# Nanobody mutations against an anti-sigma factor antagonist

The target is an anti-sigma factor antagonist from Streptomycetaceae.

Target sequence: MVSAQDGWPGSGSSGGGRFTVTARPGPEPGIVVVELAGELDHDTAEPLRTALDDAVASGARRILVDCAELLFCDSTGLNVLLRARLAAQDTEARVELVALRPQVARMLVITGAGAVFPRYASLGEALAGPRQE

Starting nanobody, numbered sequentially along the chain: QVQLQESGGGLVQPGGSLRLSCAASGFTLSKFAMSWVRQAPGEGREWVSDILGSGGRTFYADSVKGRFTIARDNVKNTLYLLMDSLKSDDTAVYYCARAVGFLGGVGREYEHWGQGTQVTVSS

Folding the sequences together gives this model.
């Protein structure tokens, strides 16, 4: 059996700690949880881009982006998420948003991006949902 | 629509070499994590090797490391397993499959199995 740790990047931070990303496996195969904390903008977006690229490449089918501690997201941050959604479509995967704070949720509504992401109020609700086929 | 078909198996002497092929249709092979898995007579399935989508990092079971090489040809949409220094313990049906899961994670699942190709290592 090959070790689970070989070759997994996908966590990081940038902007002197202004933004952190932690990628971890979910409770079932095919689920990756990507936890965000802090401020996501053009100066801090690279760790998220890397984590999402790695999740898609490794065979994730549900990428749950946990936004409970995401305090700010500008258009650069949104574009990272939208690009990951496109990449996920090519591999029969979905990017799903969890626990958006009101300010970030409002930005998604105003830009029209909210319609393209499945959204859940909490990680528990996302994990309780039907398995993607 | 999604289909995988293995070929290239056969009878070979210990120390010999084979190249298995897995032709993919209905999807772009290089975008998905792909695996070789084998099953010896009377035994459960044993994971052999992974290649990840985009970027193509590779991983191997300890039992084959250094002897087997997983590769793919994006133009032909075909996955390969190059097997060198074959041993009698390598005798099995070899399957390719699309892998689902976190890299190296417990409970990695497979979908869209091929029908398998027999490899027999015997003197």
């Amino acid at each position: 059996m090959v070790s689970a740790q070989d070759g997994w990047p996908g966590s990081g931070s940038s902007g002197g700690g202004r933004f952190t990303v932690t990628a971890r496996p979910g409770p079932e195969p095919g689920i990756v949880v990507v936890e965000l904390a802090g401020e996501l903008d053009h100066d801090t977006a690279e760790p998220l881009r890397t984590a999402l690229d790695d999740a898609v490449a490794s065979g994730a089918r549900r990428i749950l982006v946990d936004c409970a501690e995401l305090l700010f997201c500008d258009s650069t941050g949104l574009n990272v998420l939208l690009r990951a959604r496109l990449a996920a479509q090519d591999t029969e995967a979905r990017v799903e948003l969890v626990a958006l704070r009101p300010q970030v949720a409002r930005m998604l509504v105003i830009t029209g991006a909210g319609a393209v992401f499945p959204r859940y109020a909490s990680l528990g609700e996302a994990l309780a949902g039907p398995r993607q086929e | 629509q999604v289909q995988l078909q293995e070929s290239g198996g056969g009878l070979v002497q210990p120390g010999g070499s084979l190249r298995l092929s897995c032709a993919a249709s209905g999807f772009t092979l290089s975008k998905f994590a792909m695996s070789w898995v084998r099953q010896a007579p009377g035994e459960g399935r044993e994971w052999v090797s992974d290649i990840l989508g985009s970027g193509g990092r590779t991983f191997y079971a300890d039992s084959v490391k250094g002897r087997f090489t997983i590769a793919r040809d994006n133009v032909k949409n075909t996955l390969y397993l190059l097997m060198d220094s074959l041993k009698s313990d390598d005798t099995a049906v070899y399957y390719c499959a699309r892998a689902v899961g976190f890299l190296g994670g417990v409970g990695r699942e497979y979908e869209h199995w091929g029908q398998g190709t027999q490899v027999t290592v015997s003197s």

Every structure and binding outcome described here is computed rather than measured.

## CDR1 and CDR3 around target Arg61 and Glu92

Q: Binder Glu111 in CDR3 forms a salt bridge with target Arg61 and lies near the like-charged target Glu92. What does Glu111Asp do?

A: It scores below the starting design, which remains the template. The variant cannot be placed reliably on the target. Aspartate keeps the charge but is one carbon shorter, so it may struggle to reach Arg61.

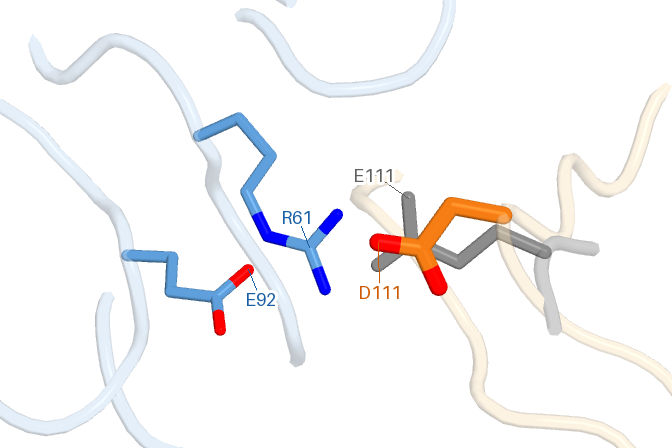
Glu111Asp beside target Arg61 and Glu92, overlaid on the earlier pose, with the old side chain gray, the new one orange and target residues blue. Throughout, dashed lines are the polar contacts of just the one model drawn; some don't hold up in repeat predictions, and the text doesn't count them.

Q: Binder Phe32 in CDR1 rests against target Thr91 and Glu92. How does Phe32Ser fare?

A: Predicted affinity is lower, and the binding arrangement becomes uncertain. A small, polar serine probably cannot cover the surface that the ring does.

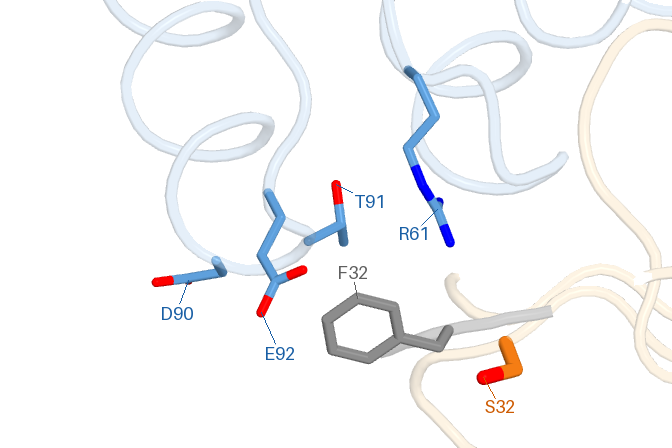
Phe32Ser with target Arg61, Asp90, Thr91 and Glu92.

Q: Binder Val100 in CDR3 lies against target Arg61. What follows from Val100Ile?

A: The variant scores above the template and replaces it. Ile100 still meets Arg61, and its extra carbon may fit more snugly along the nonpolar stretch of the arginine side chain.

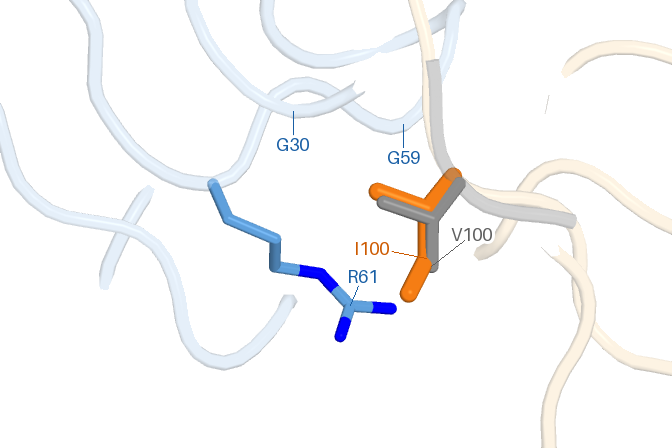
Val100Ile with target Gly30, Gly59 and Arg61.

## CDR2 and CDR3 near the target's N-terminus

Q: Binder Val106 in CDR3 has no consistent partner on the target. What does Val106Tyr change?

A: Predicted affinity is about the same, so the template keeps valine. Tyr106 finds no lasting partner either, while the binder shifts and its Arg57 loses a salt bridge to target Asp54. Extra bulk here seems to add nothing.

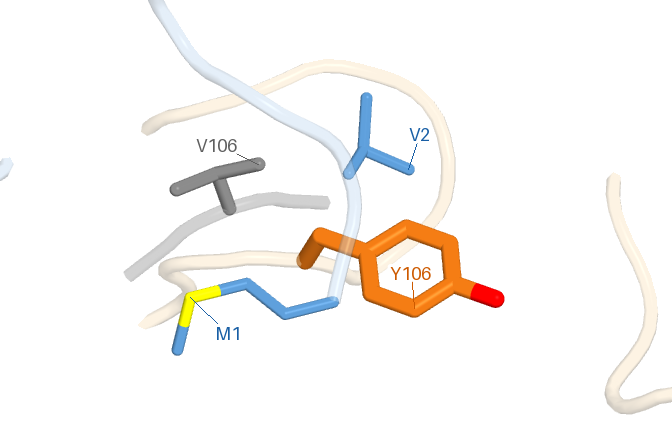
Val106Tyr with target Met1 and Val2, the old binder overlaid on the new pose.

Q: Binder Leu103 in CDR3 sits against target Trp8. How does Leu103Val compare?

A: It scores far below the template, and no dependable complex emerges. Valine is also hydrophobic, but it is shorter and branches nearer the backbone, which suggests that leucine's reach or shape matters.

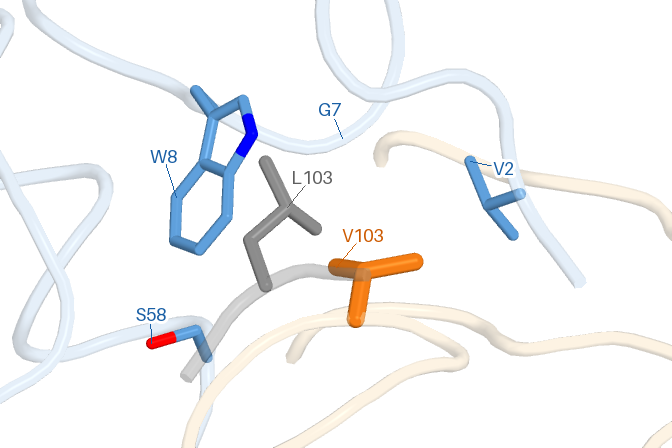
Leu103Val with target Val2, Gly7, Trp8 and Ser58.

Q: Binder Gly56 in CDR2 makes no regular contact with the target. What happens with Gly56Leu?

A: Predicted affinity is far lower, with no clear docking position. No lost contact at this residue explains that, though the loop may need glycine's flexibility or small size.

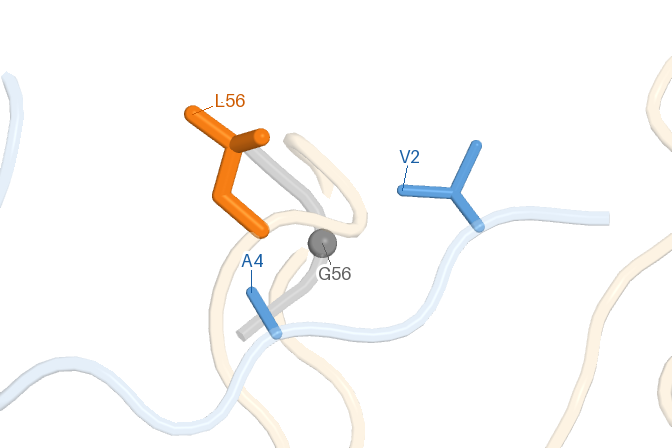
Gly56Leu with target Val2 and Ala4, overlaid on the earlier pose.

## The target's Ala57–Arg61 and Asp90–Glu92 segments

Q: Binder Arg98 in CDR3 forms a salt bridge with target Glu92, close to the positive target Arg61. What is the effect of Arg98Tyr?

A: The mutation scores far below the template and leaves the pose unresolved. Losing the salt bridge, or having to house a rigid ring, probably outweighs any relief from charge repulsion.

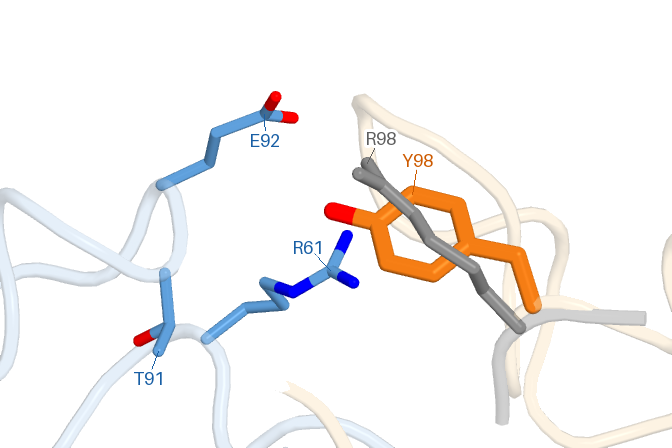
Arg98Tyr with target Arg61, Thr91 and Glu92, overlaid on the earlier pose.

Q: The backbone of binder Gly101 in CDR3 hydrogen-bonds to target Ser58 and to the backbone of target Gly59. Where does Gly101Met land?

A: It scores far below the template. No trustworthy pose is found, and a side chain here plausibly hinders the close approach of the two backbones.

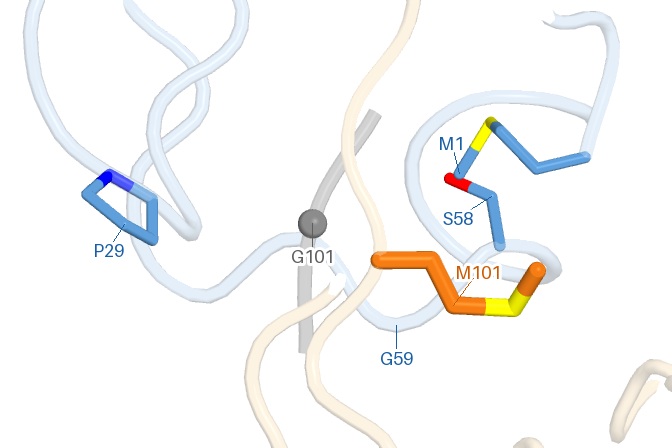
Gly101Met with target Met1, Pro29, Ser58 and Gly59.

Q: Binder Phe32 lies on target Thr91 and Glu92. What does Phe32Met give?

A: Predicted affinity is lower, and the binder's placement is in doubt. Methionine is sizeable and nonpolar, so the flat shape of the ring may matter as well as its hydrophobicity.

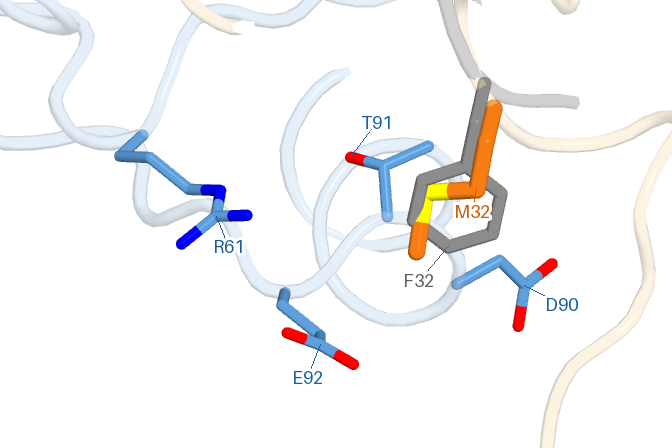
Phe32Met with target Arg61, Asp90, Thr91 and Glu92.

Q: In the binder, Phe32 meets target Thr91 and Glu92, Ser54 in CDR2 grazes target Ala57, and Glu109 in CDR3 rests on target Pro29. How does Phe32Asn + Ser54Lys + Glu109Arg fare?

A: The combination scores far below the template, without a reliable model of the complex. Earlier rounds make the loss of Phe32 a suspect, but this round cannot separate the three mutations.

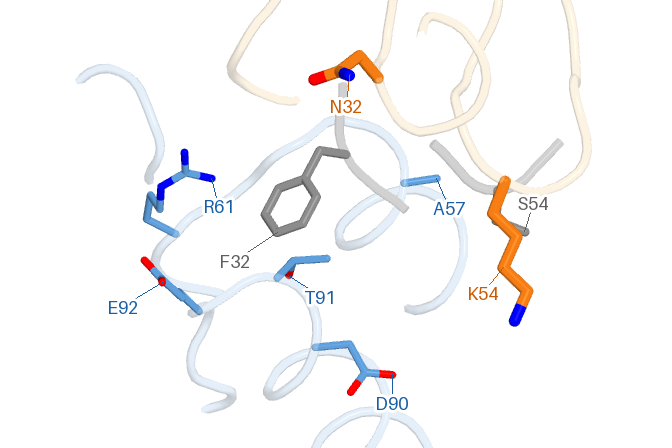
Phe32Asn + Ser54Lys with target Ala57, Arg61, Asp90, Thr91 and Glu92.

## CDR3 along the target's Pro25–Gly30 loop

Q: Binder Ser54 brushes target Ala57, binder Phe102 in CDR3 contacts target Trp8, Ala23, Pro25 and Val32, and binder Val106 has no settled partner. What comes of Ser54Asn + Phe102Ile + Val106Ser?

A: Predicted affinity is higher, and all three mutations enter the template. In a shifted pose, Asn54 still only brushes Ala57, while Ile102 makes a backbone-to-backbone hydrogen bond with target Ser58. Ser106 lies against target Glu28 and Pro29 and hydrogen-bonds to the backbone of Pro27 and Glu28.

Binder Arg57 loses its salt bridge to target Asp54, and binder Gly101 its bond to Ser58. The new hydrogen bonds may more than compensate, though no single mutation can be credited.

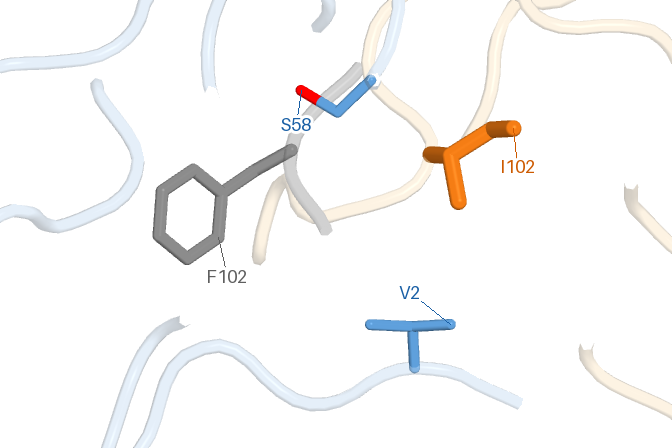
Phe102Ile with target Val2 and Ser58, the old binder overlaid on the new pose.

Q: Binder Glu109 still rests on target Pro29. What does Glu109Arg do alone?

A: It scores above the template and is carried forward. Arg109 keeps the Pro29 contact, so the contacts do not explain the gain. A positive charge may suit a loop that carries target Glu28. The result also suggests that this mutation was not the problem in the earlier combination, although the template has since changed.

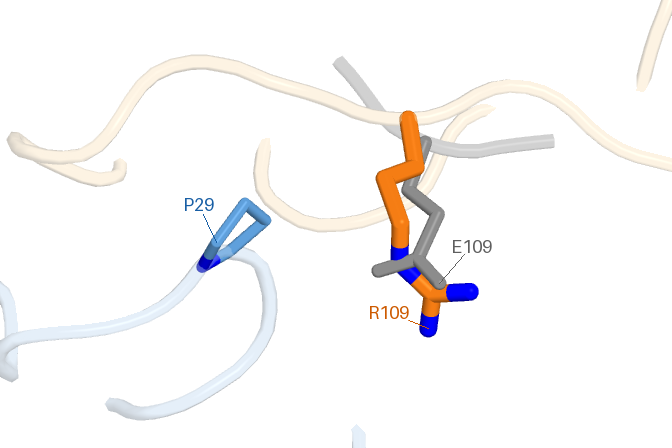
Glu109Arg with target Pro29.

Q: Binder Gly101 retains its hydrogen bond to the backbone of target Gly59. How does Gly101His compare?

A: Predicted affinity is far lower. His101 hydrogen-bonds to the target backbone at Gly30, Ile31, Ser58 and Gly59 and touches Gly30, Val32 and Ala60. However, the binder moves, and its Lys31 in CDR1 no longer rests against target Asp90. As with methionine, making room for a side chain seems costly, even when it brings new contacts.

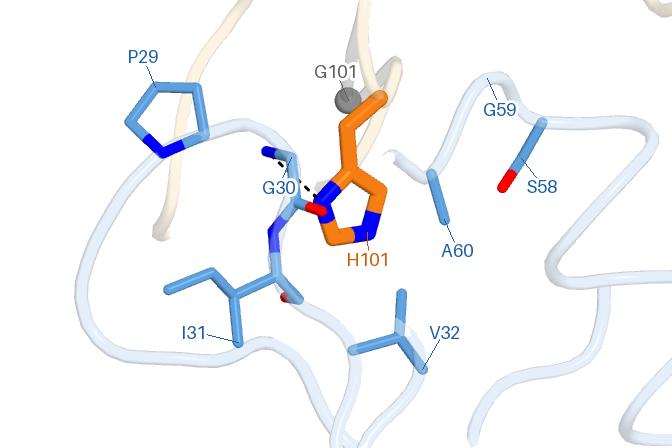
Gly101His with target Pro29 to Val32 and Ser58 to Ala60, the old binder overlaid on the new pose.

Q: Binder Ser106 now touches target Glu28 and hydrogen-bonds to the backbone of Gly26 and Glu28. What follows from Ser106Tyr?

A: The variant scores below the template. Tyr106 lies against target Pro25 without those hydrogen bonds, the pose changes, and binder Lys31 loses its packing against target Asp90. A small polar residue probably fits beside this loop more easily than a large ring.

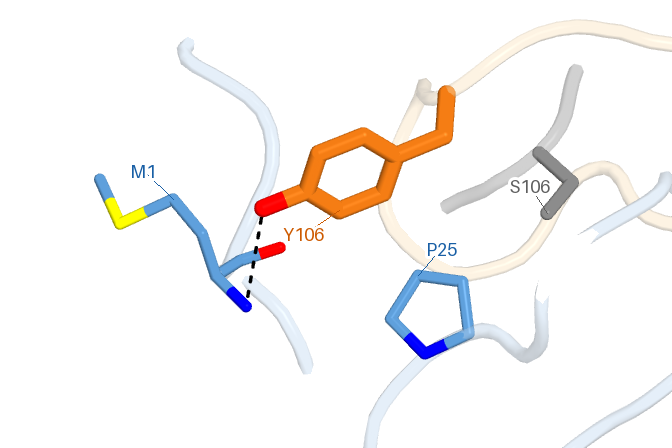
Ser106Tyr with target Met1 and Pro25, the old binder overlaid on the new pose.

Q: Binder Gly107 in CDR3 only skims target Pro29. What is the effect of Gly107Pro?

A: Predicted affinity is higher, making this the new template. Pro107 has no persistent target contact, but the binder repositions. Its Arg108 gains a hydrogen bond to the backbone of target Gly26 and settles against Pro29, while its Ser106 loses the bond to Gly26. Proline restricts the backbone and may hold CDR3 in a shape that presents Arg108 well.

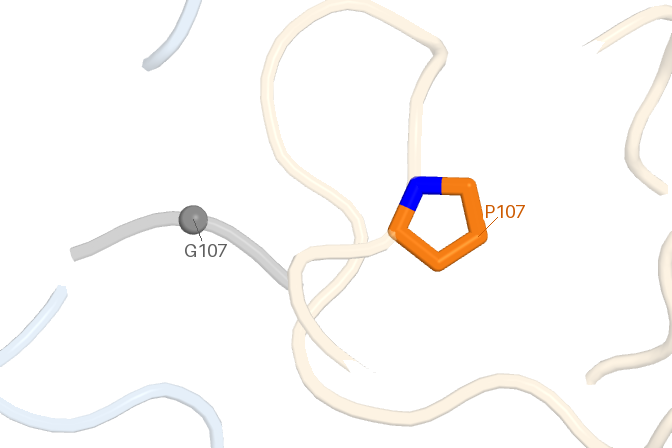
Gly107Pro with the old binder overlaid on the new pose and no target residue near enough to draw.

## CDR1 and the flank of CDR3

Q: Binder Phe32 continues to cover target Thr91 and Glu92. What happens with Phe32Asn alone?

A: It scores far below the template. The binder shifts, and Asn32 makes only glancing contact with target Asp90 and Thr91. Together with serine and methionine, this points to a need for the broad aromatic ring.

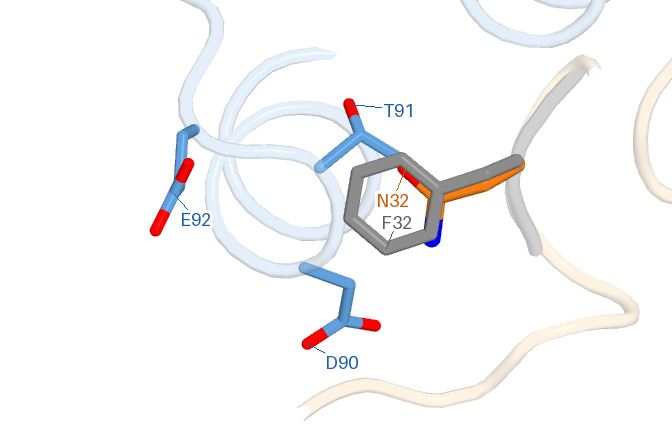
Phe32Asn with target Asp90, Thr91 and Glu92.

Q: Binder Ala33 in CDR1 sits against target Ser58. How does Ala33Tyr fare?

A: Predicted affinity is far lower, and the complex has no well-defined arrangement. A space that suits a methyl group is probably too tight for tyrosine.

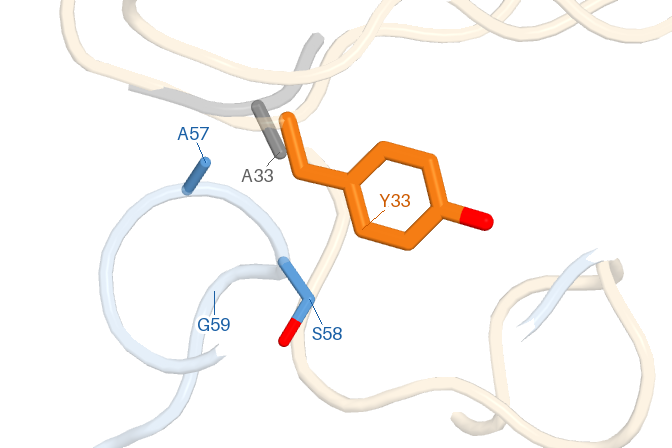
Ala33Tyr with target Ala57, Ser58 and Gly59.

Q: Binder Arg109 lies against target Pro29. What does Arg109Tyr do?

A: This mutation scores below the template, so arginine stays. Tyr109 still meets Pro29, and binder Arg57 gains a contact with target Gly7, but binder Arg108 loses its hold on target Gly26 and Pro29. Arginine at 109 may help through its charge and by keeping its neighbour in position.

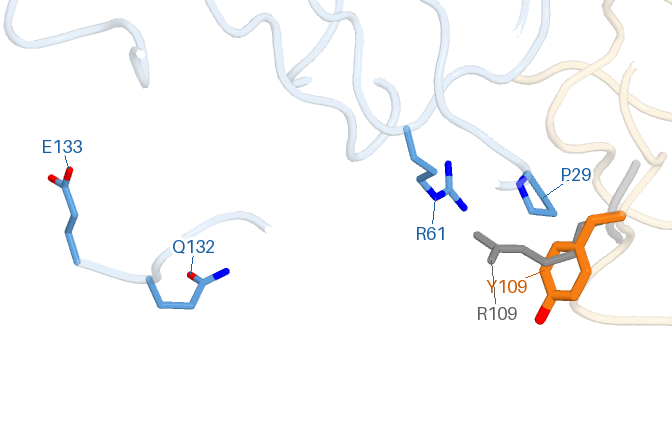
Arg109Tyr with target Pro29, Arg61, Gln132 and Glu133.

## The whole interface

The best design carries Ser54Asn + Val100Ile + Phe102Ile + Val106Ser + Gly107Pro + Glu109Arg. It scores far above the starting nanobody, and its interface is predicted with confidence.

Final sequence: QVQLQESGGGLVQPGGSLRLSCAASGFTLSKFAMSWVRQAPGEGREWVSDILGNGGRTFYADSVKGRFTIARDNVKNTLYLLMDSLKSDDTAVYYCARAIGILGGSPRRYEHWGQGTQVTVSS

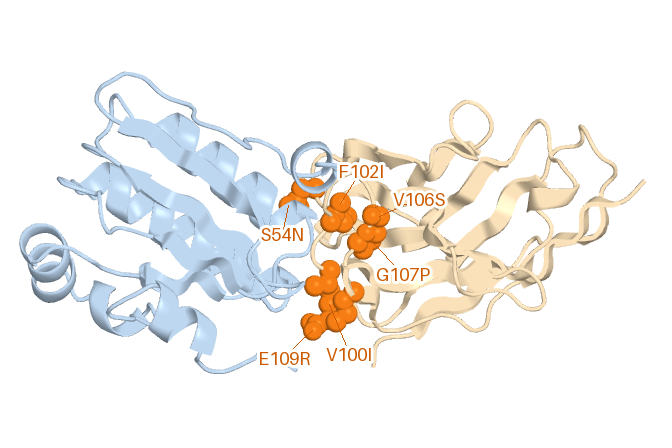
The final complex, with the target pale blue, the binder pale orange and side chains that differ from the start as orange spheres.

Around target Arg61 and Asp90 to Glu92, the predictions favor close packing flanked by complementary charges. The binder does best with aromatic Phe32 on Thr91 and Glu92, and with hydrophobic Ile100 on Arg61. Long charged side chains supply the salt bridges, from binder Arg98 to target Glu92 and from binder Glu111 to target Arg61. Binder Lys31 also pairs with target Asp90, although no round tests it directly.

Along target Ala57 to Gly59, the favored binder comes close enough for its Gly53, Gly101 and Ile102 to bond backbone to backbone, and it keeps positions 33 and 101 small. At the target's Pro25 to Pro29 stretch, the preferred CDR3 has leucine at 103, a small polar serine at 106, proline at 107 and arginine at 109, with Arg108 hydrogen-bonding to the target backbone.

The predictions disfavor adding bulk at binder positions 33, 56 and 101, shortening Leu103 or Glu111, removing the ring of Phe32, and putting tyrosine in place of Arg98, Ser106 or Arg109.